Interviewer: The target is a phage-related protein from Pseudomonadota.

Target sequence: MKRIEFRGTALVDLRDFPQSIKRDAGFQLDKVQNGLPPDDFKPMKTIGAGVVELRVRDESGAFRVVYVAKFESAIYLLHCFQKKTPKGRQA

Starting nanobody, numbered sequentially: DVQLVESGGGLVQAGGSLRLSCAASGFTFDYYNMYWGRQAPGKGREWVSGIEFITGDTAYASSVKGRFTISRDNAKNTLYLQMNNLKPEDTALYYCARGLGFSSGGNFDYWGQGTQVTVSS

Structure prediction before any mutation:
């Protein structure tokens, strides 16, 4: 089971997610620590080799956790954010 | 070196209160789920309470729910257990433990030596 390391503001940003999103992301990341893929993800080769975007959502929106898990000793969480929808702003 | 050092145990009368502390060192405390367990004389280890490092969610064994409160102070690298309305059956060696991974439920890799709590009737 790999340990978790956080880079930049990733831990702070993850803690700011809604509780249901944090629980779901935690469940999916636990799978990754045990060498299993998460249920919904996208490889992010343009960012770097082995970089993956974990995808989670609920009624409040869509959220992303960017990590790299190619290293034997640890998973590195690089960036966590809510995906913004480019909908028109109604006044 | 990972170290977990419990304190705050002692002798207390039934109905009384104690606050246990667990001082952590040698690791980034903020990155780990933390737990309290206990072991009564002649019995196996019992899970008591846990706190998740991401969500802040807390969980308790049914035998202590409503009486015990787990908390943590990440700035002080310290885990706490507030124990109220203590009963003789709460008599045990209490220890803190460090979890592995995001899951609240399972795997520990380090635990402390414990602090004795004795509740007299």
């Amino acid at each position: 089971m790999k340990r978790i390391e956080f880079r930049g503001t990733a831990l702070v940003d993850l803690r700011d997610f809604p509780q249901s999103i944090k629980r779901d992301a935690g469940f999916q990341l636990d799978k990754v620590q045990n060498g299993l893929p998460p249920d919904d993800f996208k490889p992010m080769k343009t960012i770097g080799a082995g970089v993956v975007e974990l995808r989670v959502r609920d009624e409040s929106g869509a959220f992303r956790v960017v990590y790299v898990a190619k290293f034997e000793s640890a998973i590195y969480l690089l960036h966590c954010f809510q995906k913004k929808t480019p909908k028109g702003r109604q006044a | 070196d990972v170290q977990l050092v419990e304190s705050g145990g002692g002798l207390v009368q039934a109905g009384g209160s104690l606050r246990l502390s667990c001082a952590a060192s040698g690791f980034t405390f903020d990155y780990y789920n933390m737990y309290w367990g206990r072991q009564a004389p002649g019995k196996g280890r019992e899970w008591v309470s846990g706190i998740e490092f991401i969500t802040g969610d807390t969980a308790y064994a049914s035998s202590v729910k409503g009486r015990f409160t787990i908390s943590r102070d990440n700035a002080k690298n310290t885990l706490y257990l507030q124990m109220n309305n203590l009963k003789p059956e709460d008599t045990a060696l209490y220890y803190c433990a460090r979890g592995l991974g995001f899951s609240s439920g399972g795997n520990f890799d380090y635990w402390g030596q414990g602090t004795q709590v004795t509740v007299s009737s």

All structures and binding effects here are computed, and none has been tested by experiment.

The first round puts D30W in the binder's CDR1 and I54Y in its CDR2. What happens?

Designer: The variant comes out behind in the prediction. Neither it nor the starting design settles into a reliable pose, so contacts cannot explain the difference. The start remains our reference, the design to beat.

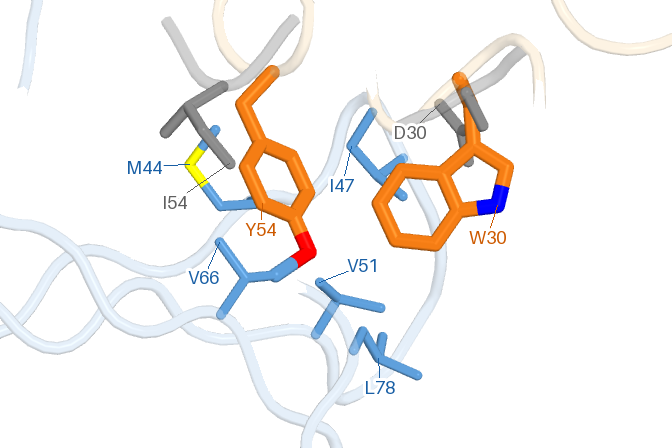
D30W/I54Y near target Met44, Ile47 and Val66, with the old binder laid onto the new pose, old side chains gray, new ones orange and target residues blue. Throughout, dashed lines are the polar contacts of just the one model drawn; the text follows the consensus of the predictions, so the two can differ.

Interviewer: What about E52N/S104F, in CDR2 and CDR3?

Designer: It is predicted to bind far more tightly and becomes the reference. The binder now has a defined pose, yet neither Asn52 nor Phe104 touches the target consistently. Removing a charge or adding a ring might shape the loops, but their contacts don't explain the gain.

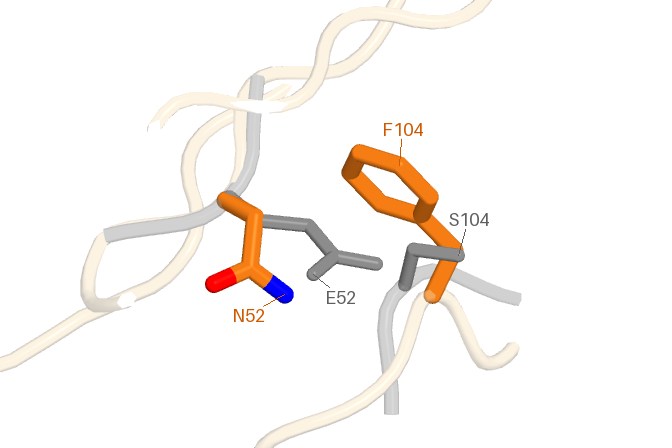
E52N/S104F, with no target residue near enough to draw.

Interviewer: And two serines, D30S/T55S?

Designer: Far less likely to bind, by the model. In the reference, binder Asp30 makes a salt bridge and a backbone hydrogen bond with target Arg15, while binder Thr55 has a backbone hydrogen bond to target Gln19 and rests against Lys22. The variant has no reliable pose. Losing the aspartate's charge, the threonine's methyl group or both could be responsible.

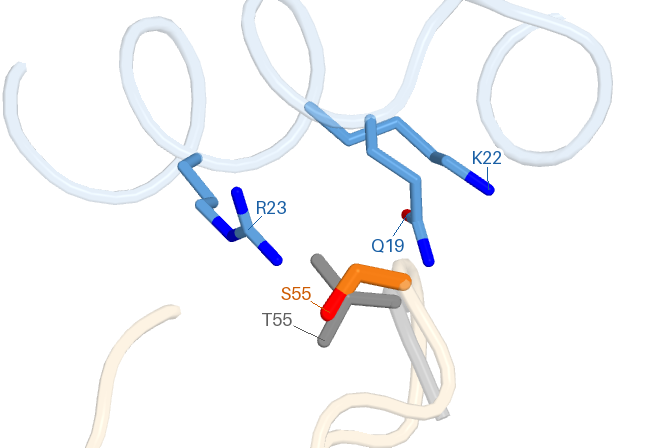
T55S beside target Gln19, Lys22 and Arg23.

Interviewer: How does F53P/T55S fare in CDR2?

Designer: It falls far behind in the prediction, again without a dependable pose. Binder Phe53 normally lies against target Phe6 and forms a backbone hydrogen bond to Arg15. Proline removes the aromatic ring and constrains the backbone, though its effect cannot be separated from that of T55S.

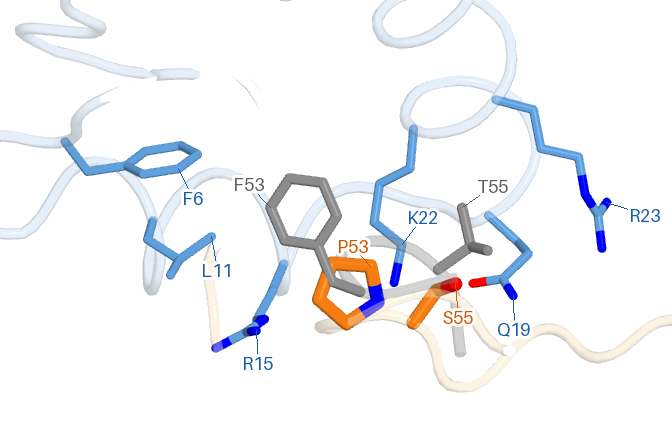
F53P/T55S laid onto the earlier pose, near target Phe6, Arg15, Gln19 and Lys22.

Interviewer: What does F102L/S103R do in CDR3?

Designer: It is predicted to stabilize the complex, and both mutations are carried forward. Leu102 keeps the phenylalanine's packing against target Ile4, Gly26 and Leu29, loses Leu77, and trades packing on Gln33 for a backbone hydrogen bond. Arg103 replaces serine's side-chain hydrogen bond to target Asp30 with a salt bridge and also lies against Phe27. A long, positive side chain plausibly suits this pairing of an acid and a ring. Elsewhere, binder Phe53 gains contact with target Leu11, and binder Leu100 with target Arg3.

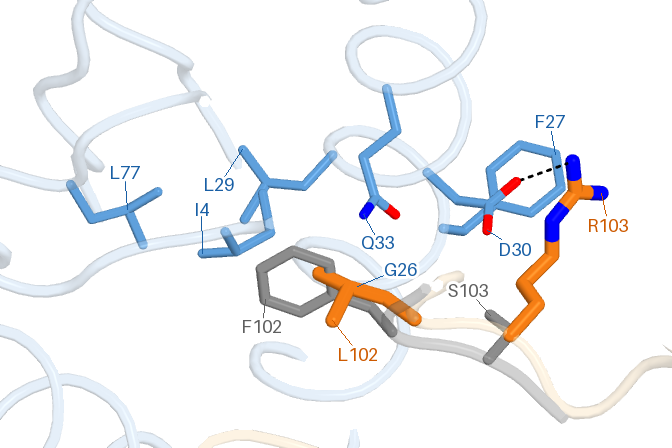
F102L/S103R among target Ile4, Gly26, Phe27, Leu29 and Asp30.

Interviewer: And adding aromatic rings with I54Y/N107F?

Designer: That is predicted to bind far more weakly. Binder Ile54 had nestled against target Leu14 and Lys22, and binder Asn107 against target Met1, but neither new ring finds a lasting contact. The pose shifts, breaking hydrogen bonds to target Gln19 and Asp30. One or both rings may be too bulky for the original arrangement.

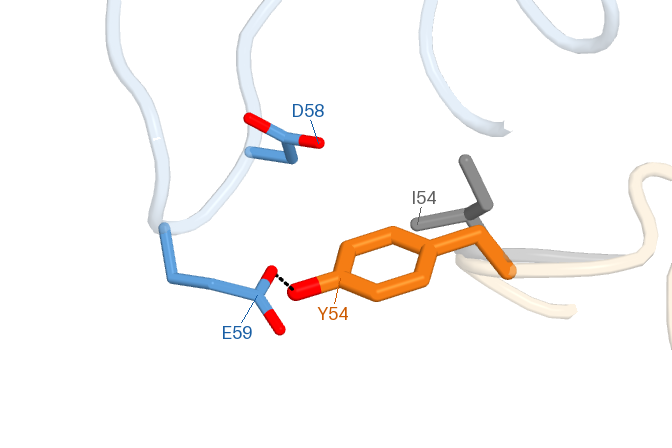
I54Y near target Asp58 and Glu59, with the old binder laid onto the new pose.

Interviewer: How about Y32H/L102D, in CDR1 and CDR3?

Designer: The model makes it much less likely to bind and cannot place it reliably. Binder Tyr32 only grazed target Arg3, whereas Leu102 occupied a hydrophobic patch. I suspect the aspartate, which would bring a negative charge into that patch beside target Asp30, but the histidine may contribute.

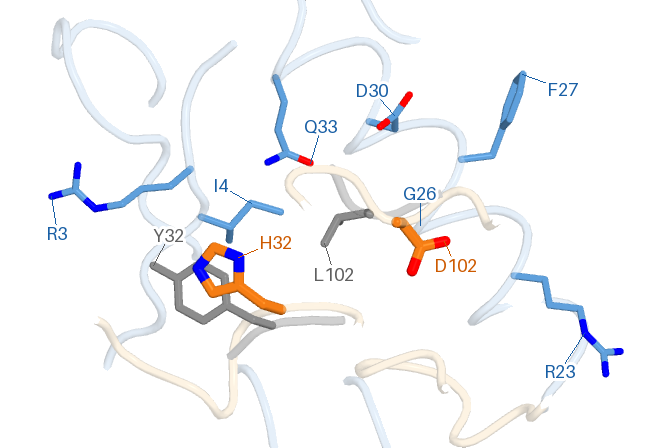
Y32H/L102D near target Arg3, Ile4, Gly26 and Asp30.

Interviewer: What comes of two glutamates, I54E/R103E?

Designer: They are predicted to destabilize the complex greatly, and no clear pose survives. Binder position 54 loses the hydrophobic side chain that met target Leu14, and position 103 reverses the charge that paired with target Asp30. Either could account for the loss.

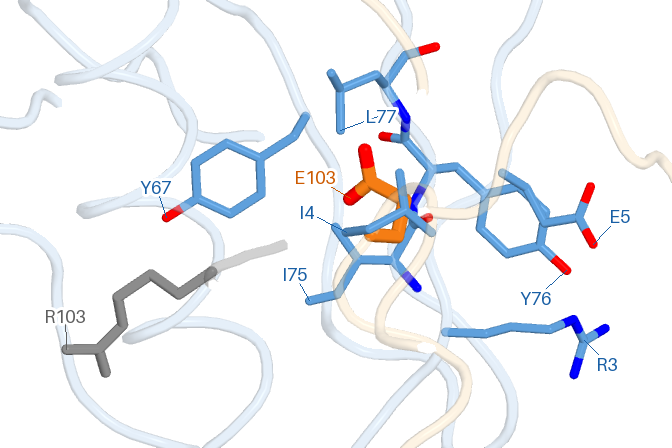
R103E laid onto the earlier pose, with target Arg3, Ile4, Glu5 and Tyr76.

Interviewer: And D30Q/Y31F, both in CDR1?

Designer: It comes out behind in the prediction. Gln30 still hydrogen-bonds to target Arg15 and adds contact with Leu11, but the salt bridge is gone. Phe31 retains the tyrosine's packing against target Phe6 and Leu11 and also reaches Glu5. The added packing apparently fails to repay the lost charge or hydroxyl.

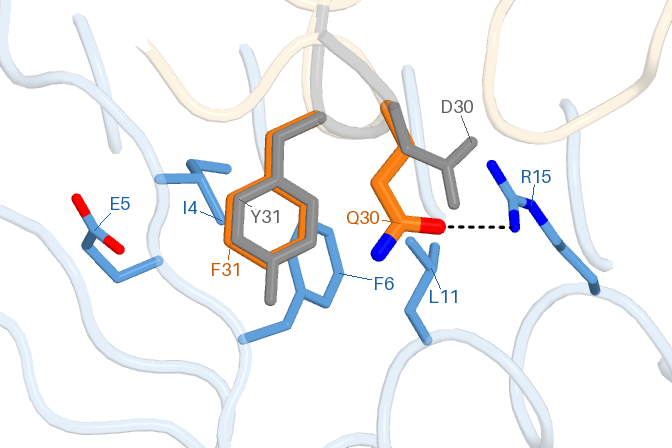
D30Q/Y31F beside target Glu5, Phe6, Leu11 and Arg15.

Interviewer: What happens with D57Y/L102Y, in CDR2 and CDR3?

Designer: It is predicted to bind more tightly and becomes the reference. Tyr102 leaves target Ile4 and Leu29 to lie along the helix at Arg23, Gly26 and Phe27, keeping the backbone hydrogen bond to target Asp30. Glycine's lack of a side chain may make room for the ring. Binder Tyr31 also gains a hydrogen bond to the backbone of target Phe6.

There are losses too. Backbone hydrogen bonds to target Gln33 disappear, and Tyr57 makes no lasting contact, whereas Asp57 bonded to target Gln19 and paired with Arg23. This round alone cannot divide the credit.

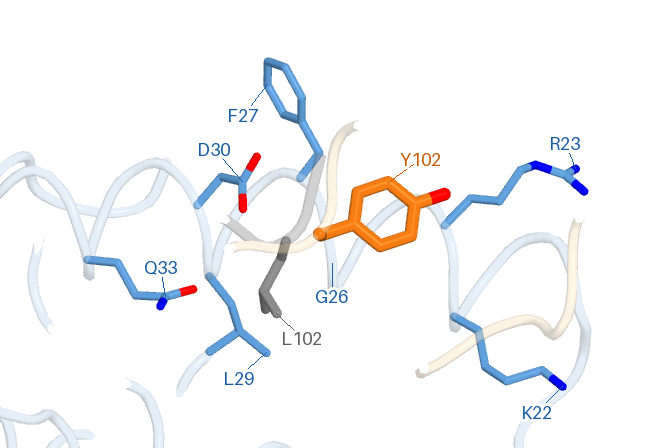
L102Y beside target Arg23, Gly26, Phe27 and Asp30.

Interviewer: Suppose the leucine returns alongside a serine, T55S/Y102L?

Designer: The variant is far less likely to bind, by the model, and lacks a trustworthy pose. It gives up the threonine that packed against target Gln19 and Lys22 and the ring that lay along the helix. Leu102 supported a pose earlier, so suspicion falls on Ser55 for its disappearance.

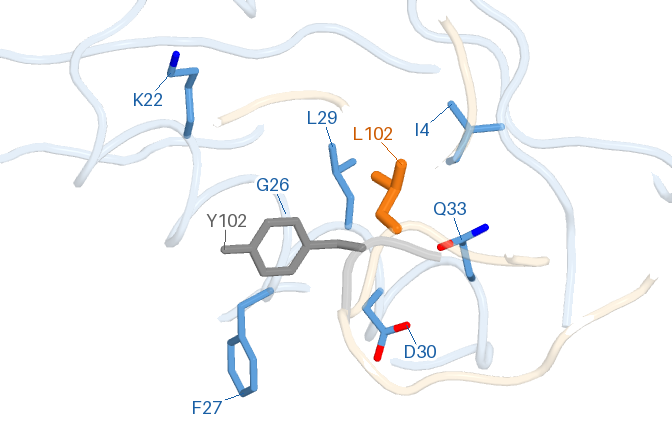
Y102L near target Ile4, Gly26, Phe27 and Leu29.

Interviewer: And two leucines, F53L/Y102L?

Designer: Predicted binding is much weaker. Leu53 still touches target Phe6 but no longer reaches Leu11. Leu102 returns to target Ile4 and Leu29 at the expense of Arg23 and Phe27, and binder Asn107 loses target Met1. The smaller side chains seem to cover this surface less well than the rings.

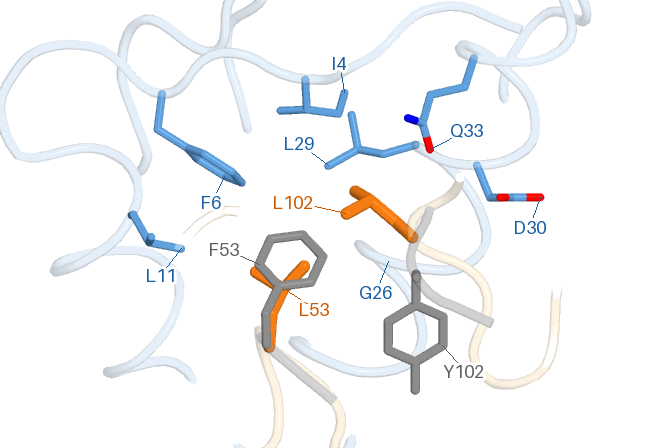
F53L/Y102L among target Ile4, Phe6, Leu11, Gly26 and Leu29.

Interviewer: What if Y102F/R103S restores the starting residues at those positions?

Designer: It lands far behind in the prediction. Phe102 packs broadly, including against target Ile4, Phe6, Leu29 and Leu77, but misses Arg23 and Phe27. Ser103 hydrogen-bonds to target Asp30 without the salt bridge, and it too leaves Phe27 uncovered. Which residues the loop touches may matter more than how many.

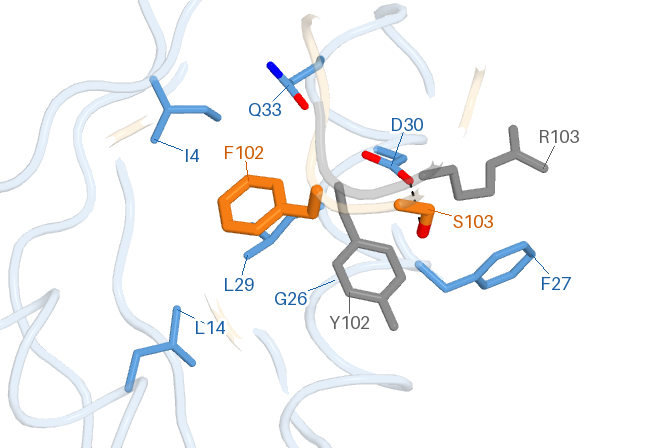
Y102F/R103S near target Ile4, Phe27, Leu29 and Asp30.

Interviewer: How does D30E/F53L do?

Designer: It is predicted to destabilize the complex severely. Glu30 preserves the aspartate's bonds to target Arg15 and adds contact with Leu11, while Leu53 loses that same leucine and binder Tyr31 slips off target Glu5. With the charge conserved, the missing ring looks the likelier cause.

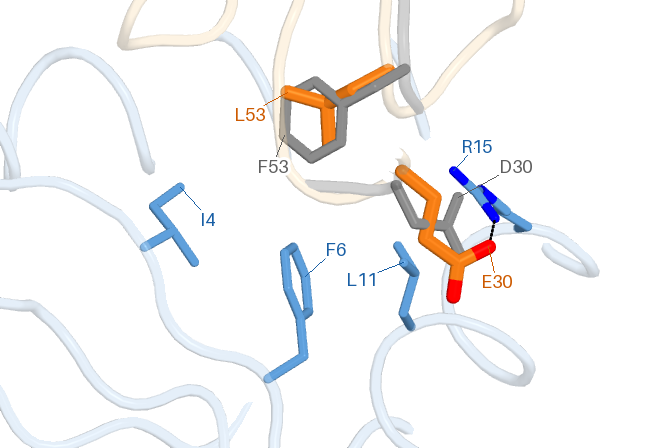
D30E/F53L beside target Ile4, Phe6, Leu11 and Arg15.

Interviewer: And the same glutamate in D30E/Y102L?

Designer: That is predicted to bind far more weakly. Glu30 keeps the salt bridge to target Arg15 but here loses the backbone hydrogen bond. Leu102 again favors target Ile4 and Leu29 over Arg23 and Phe27. Binder Leu100 and Asn107 also let go of target Arg3 and Met1, respectively, suggesting that the disturbance spreads along CDR3.

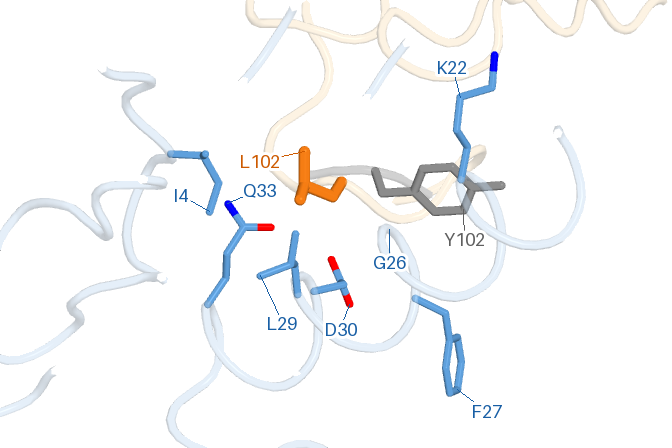
Y102L with target Ile4, Leu29, Asp30 and Gln33.

Interviewer: What about D30E/Y57D?

Designer: It comes out behind in the prediction, though by less than the other D30E pairs. Glu30 holds on to target Arg15, and Asp57 regains a salt bridge to target Arg23 where tyrosine had no stable contact. These contacts look favorable and don't explain the result.

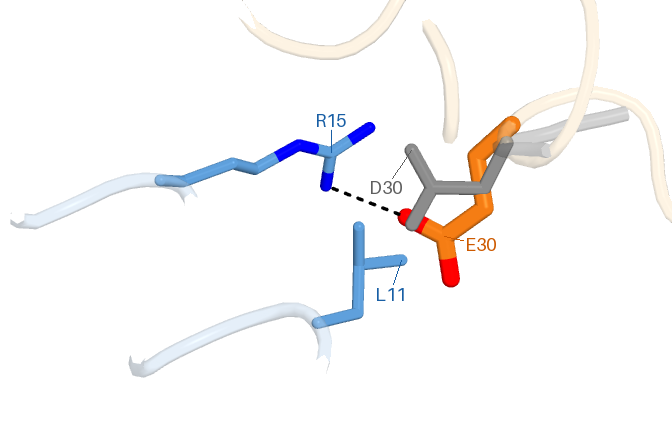
D30E beside target Leu11 and Arg15.

Interviewer: And F53L/Y57D, within CDR2?

Designer: Much weaker binding is predicted. Asp57 recovers its bonds to target Gln19 and Arg23, but Leu53 loses target Leu11, and binder Tyr102 no longer rests on target Arg23. Since D30E and Y57D each fare worse with F53L than with one another, the Phe53 ring probably matters.

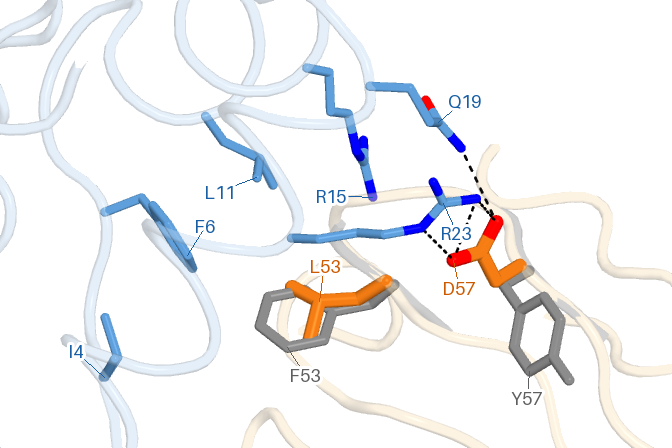
F53L/Y57D near target Phe6, Leu11, Gln19 and Arg23.

Interviewer: What does F53L/T55S give?

Designer: A design far less likely to bind, by the model, with no dependable pose. The mutations alter side chains that met target Phe6, Leu11, Gln19 and Lys22. The other F53L variants keep a pose, while every T55S variant loses it. Threonine's branched shape may steady the loop, although T55S never appears alone.

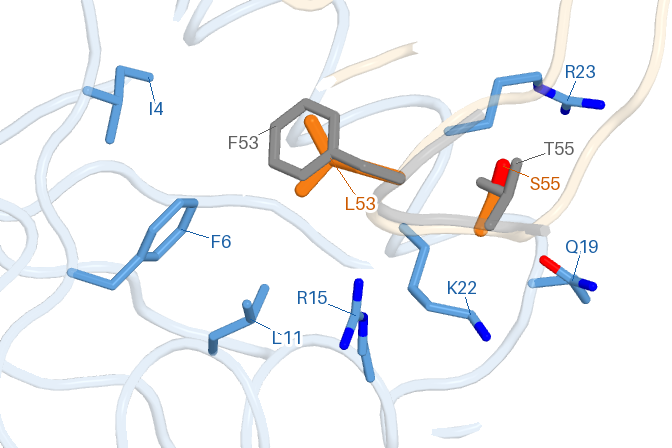
F53L/T55S with target Phe6, Leu11, Gln19 and Lys22.

Interviewer: And tyrosines in CDR2 and CDR3, T55Y/G101Y?

Designer: They are predicted to destabilize the complex greatly, leaving no clear pose. Binder Thr55 sat against target Gln19 and Lys22, and binder Gly101 just brushed target Met1, Asp30 and Gln33. A large ring may not fit at either site, and CDR3 may need glycine's flexibility.

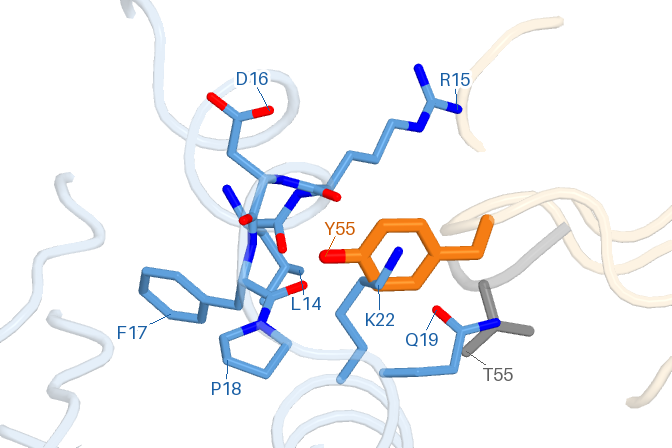
T55Y laid onto the earlier pose, near target Arg15, Pro18, Gln19 and Lys22.

Interviewer: Which design comes out best overall?

Designer: The reference from the D57Y/L102Y round, which differs from the start by E52N/D57Y/F102Y/S103R/S104F. It is predicted to bind far more tightly than the start, with a confidently modeled interface.

Its sequence: DVQLVESGGGLVQAGGSLRLSCAASGFTFDYYNMYWGRQAPGKGREWVSGINFITGYTAYASSVKGRFTISRDNAKNTLYLQMNNLKPEDTALYYCARGLGYRFGGNFDYWGQGTQVTVSS

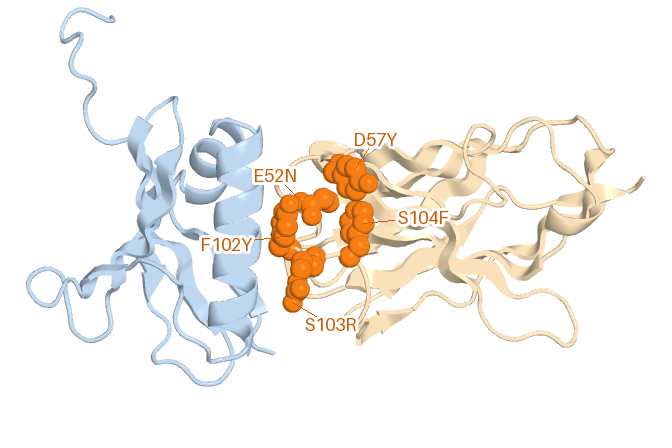
The whole final complex, with the target pale blue, the binder pale orange and side chains that differ from the start as orange spheres.

Interviewer: So what does this target want from a binder?

Designer: The predictions favor contributions from all three loops, although paired mutations make each preference an inference. In CDR1, that means Asp30 to pair with target Arg15, and Tyr31 to cover target Glu5, Phe6 and Leu11. In CDR2, it means aromatic Phe53 across target Phe6 and Leu11, hydrophobic Ile54 against target Leu14 and Lys22, and small, branched Thr55 at target Gln19 and Lys22.

In CDR3, they favor Tyr102 along the target helix and positive Arg103 over target Phe27 and Asp30, with binder Leu100 and Asn107 against the target's N-terminus. Binder Asn52, Tyr57 and Phe104 arrive with predicted gains and seem worth keeping despite making no lasting contact.

The predictions disfavor variants with acids at binder positions 54, 102 or 103, added rings at 54, 55, 101 or 107, or replacements for Asp30. Even modest swaps such as T55S, F53L and Y102F accompany large predicted losses, and an extra contact or salt bridge does not guarantee a better prediction.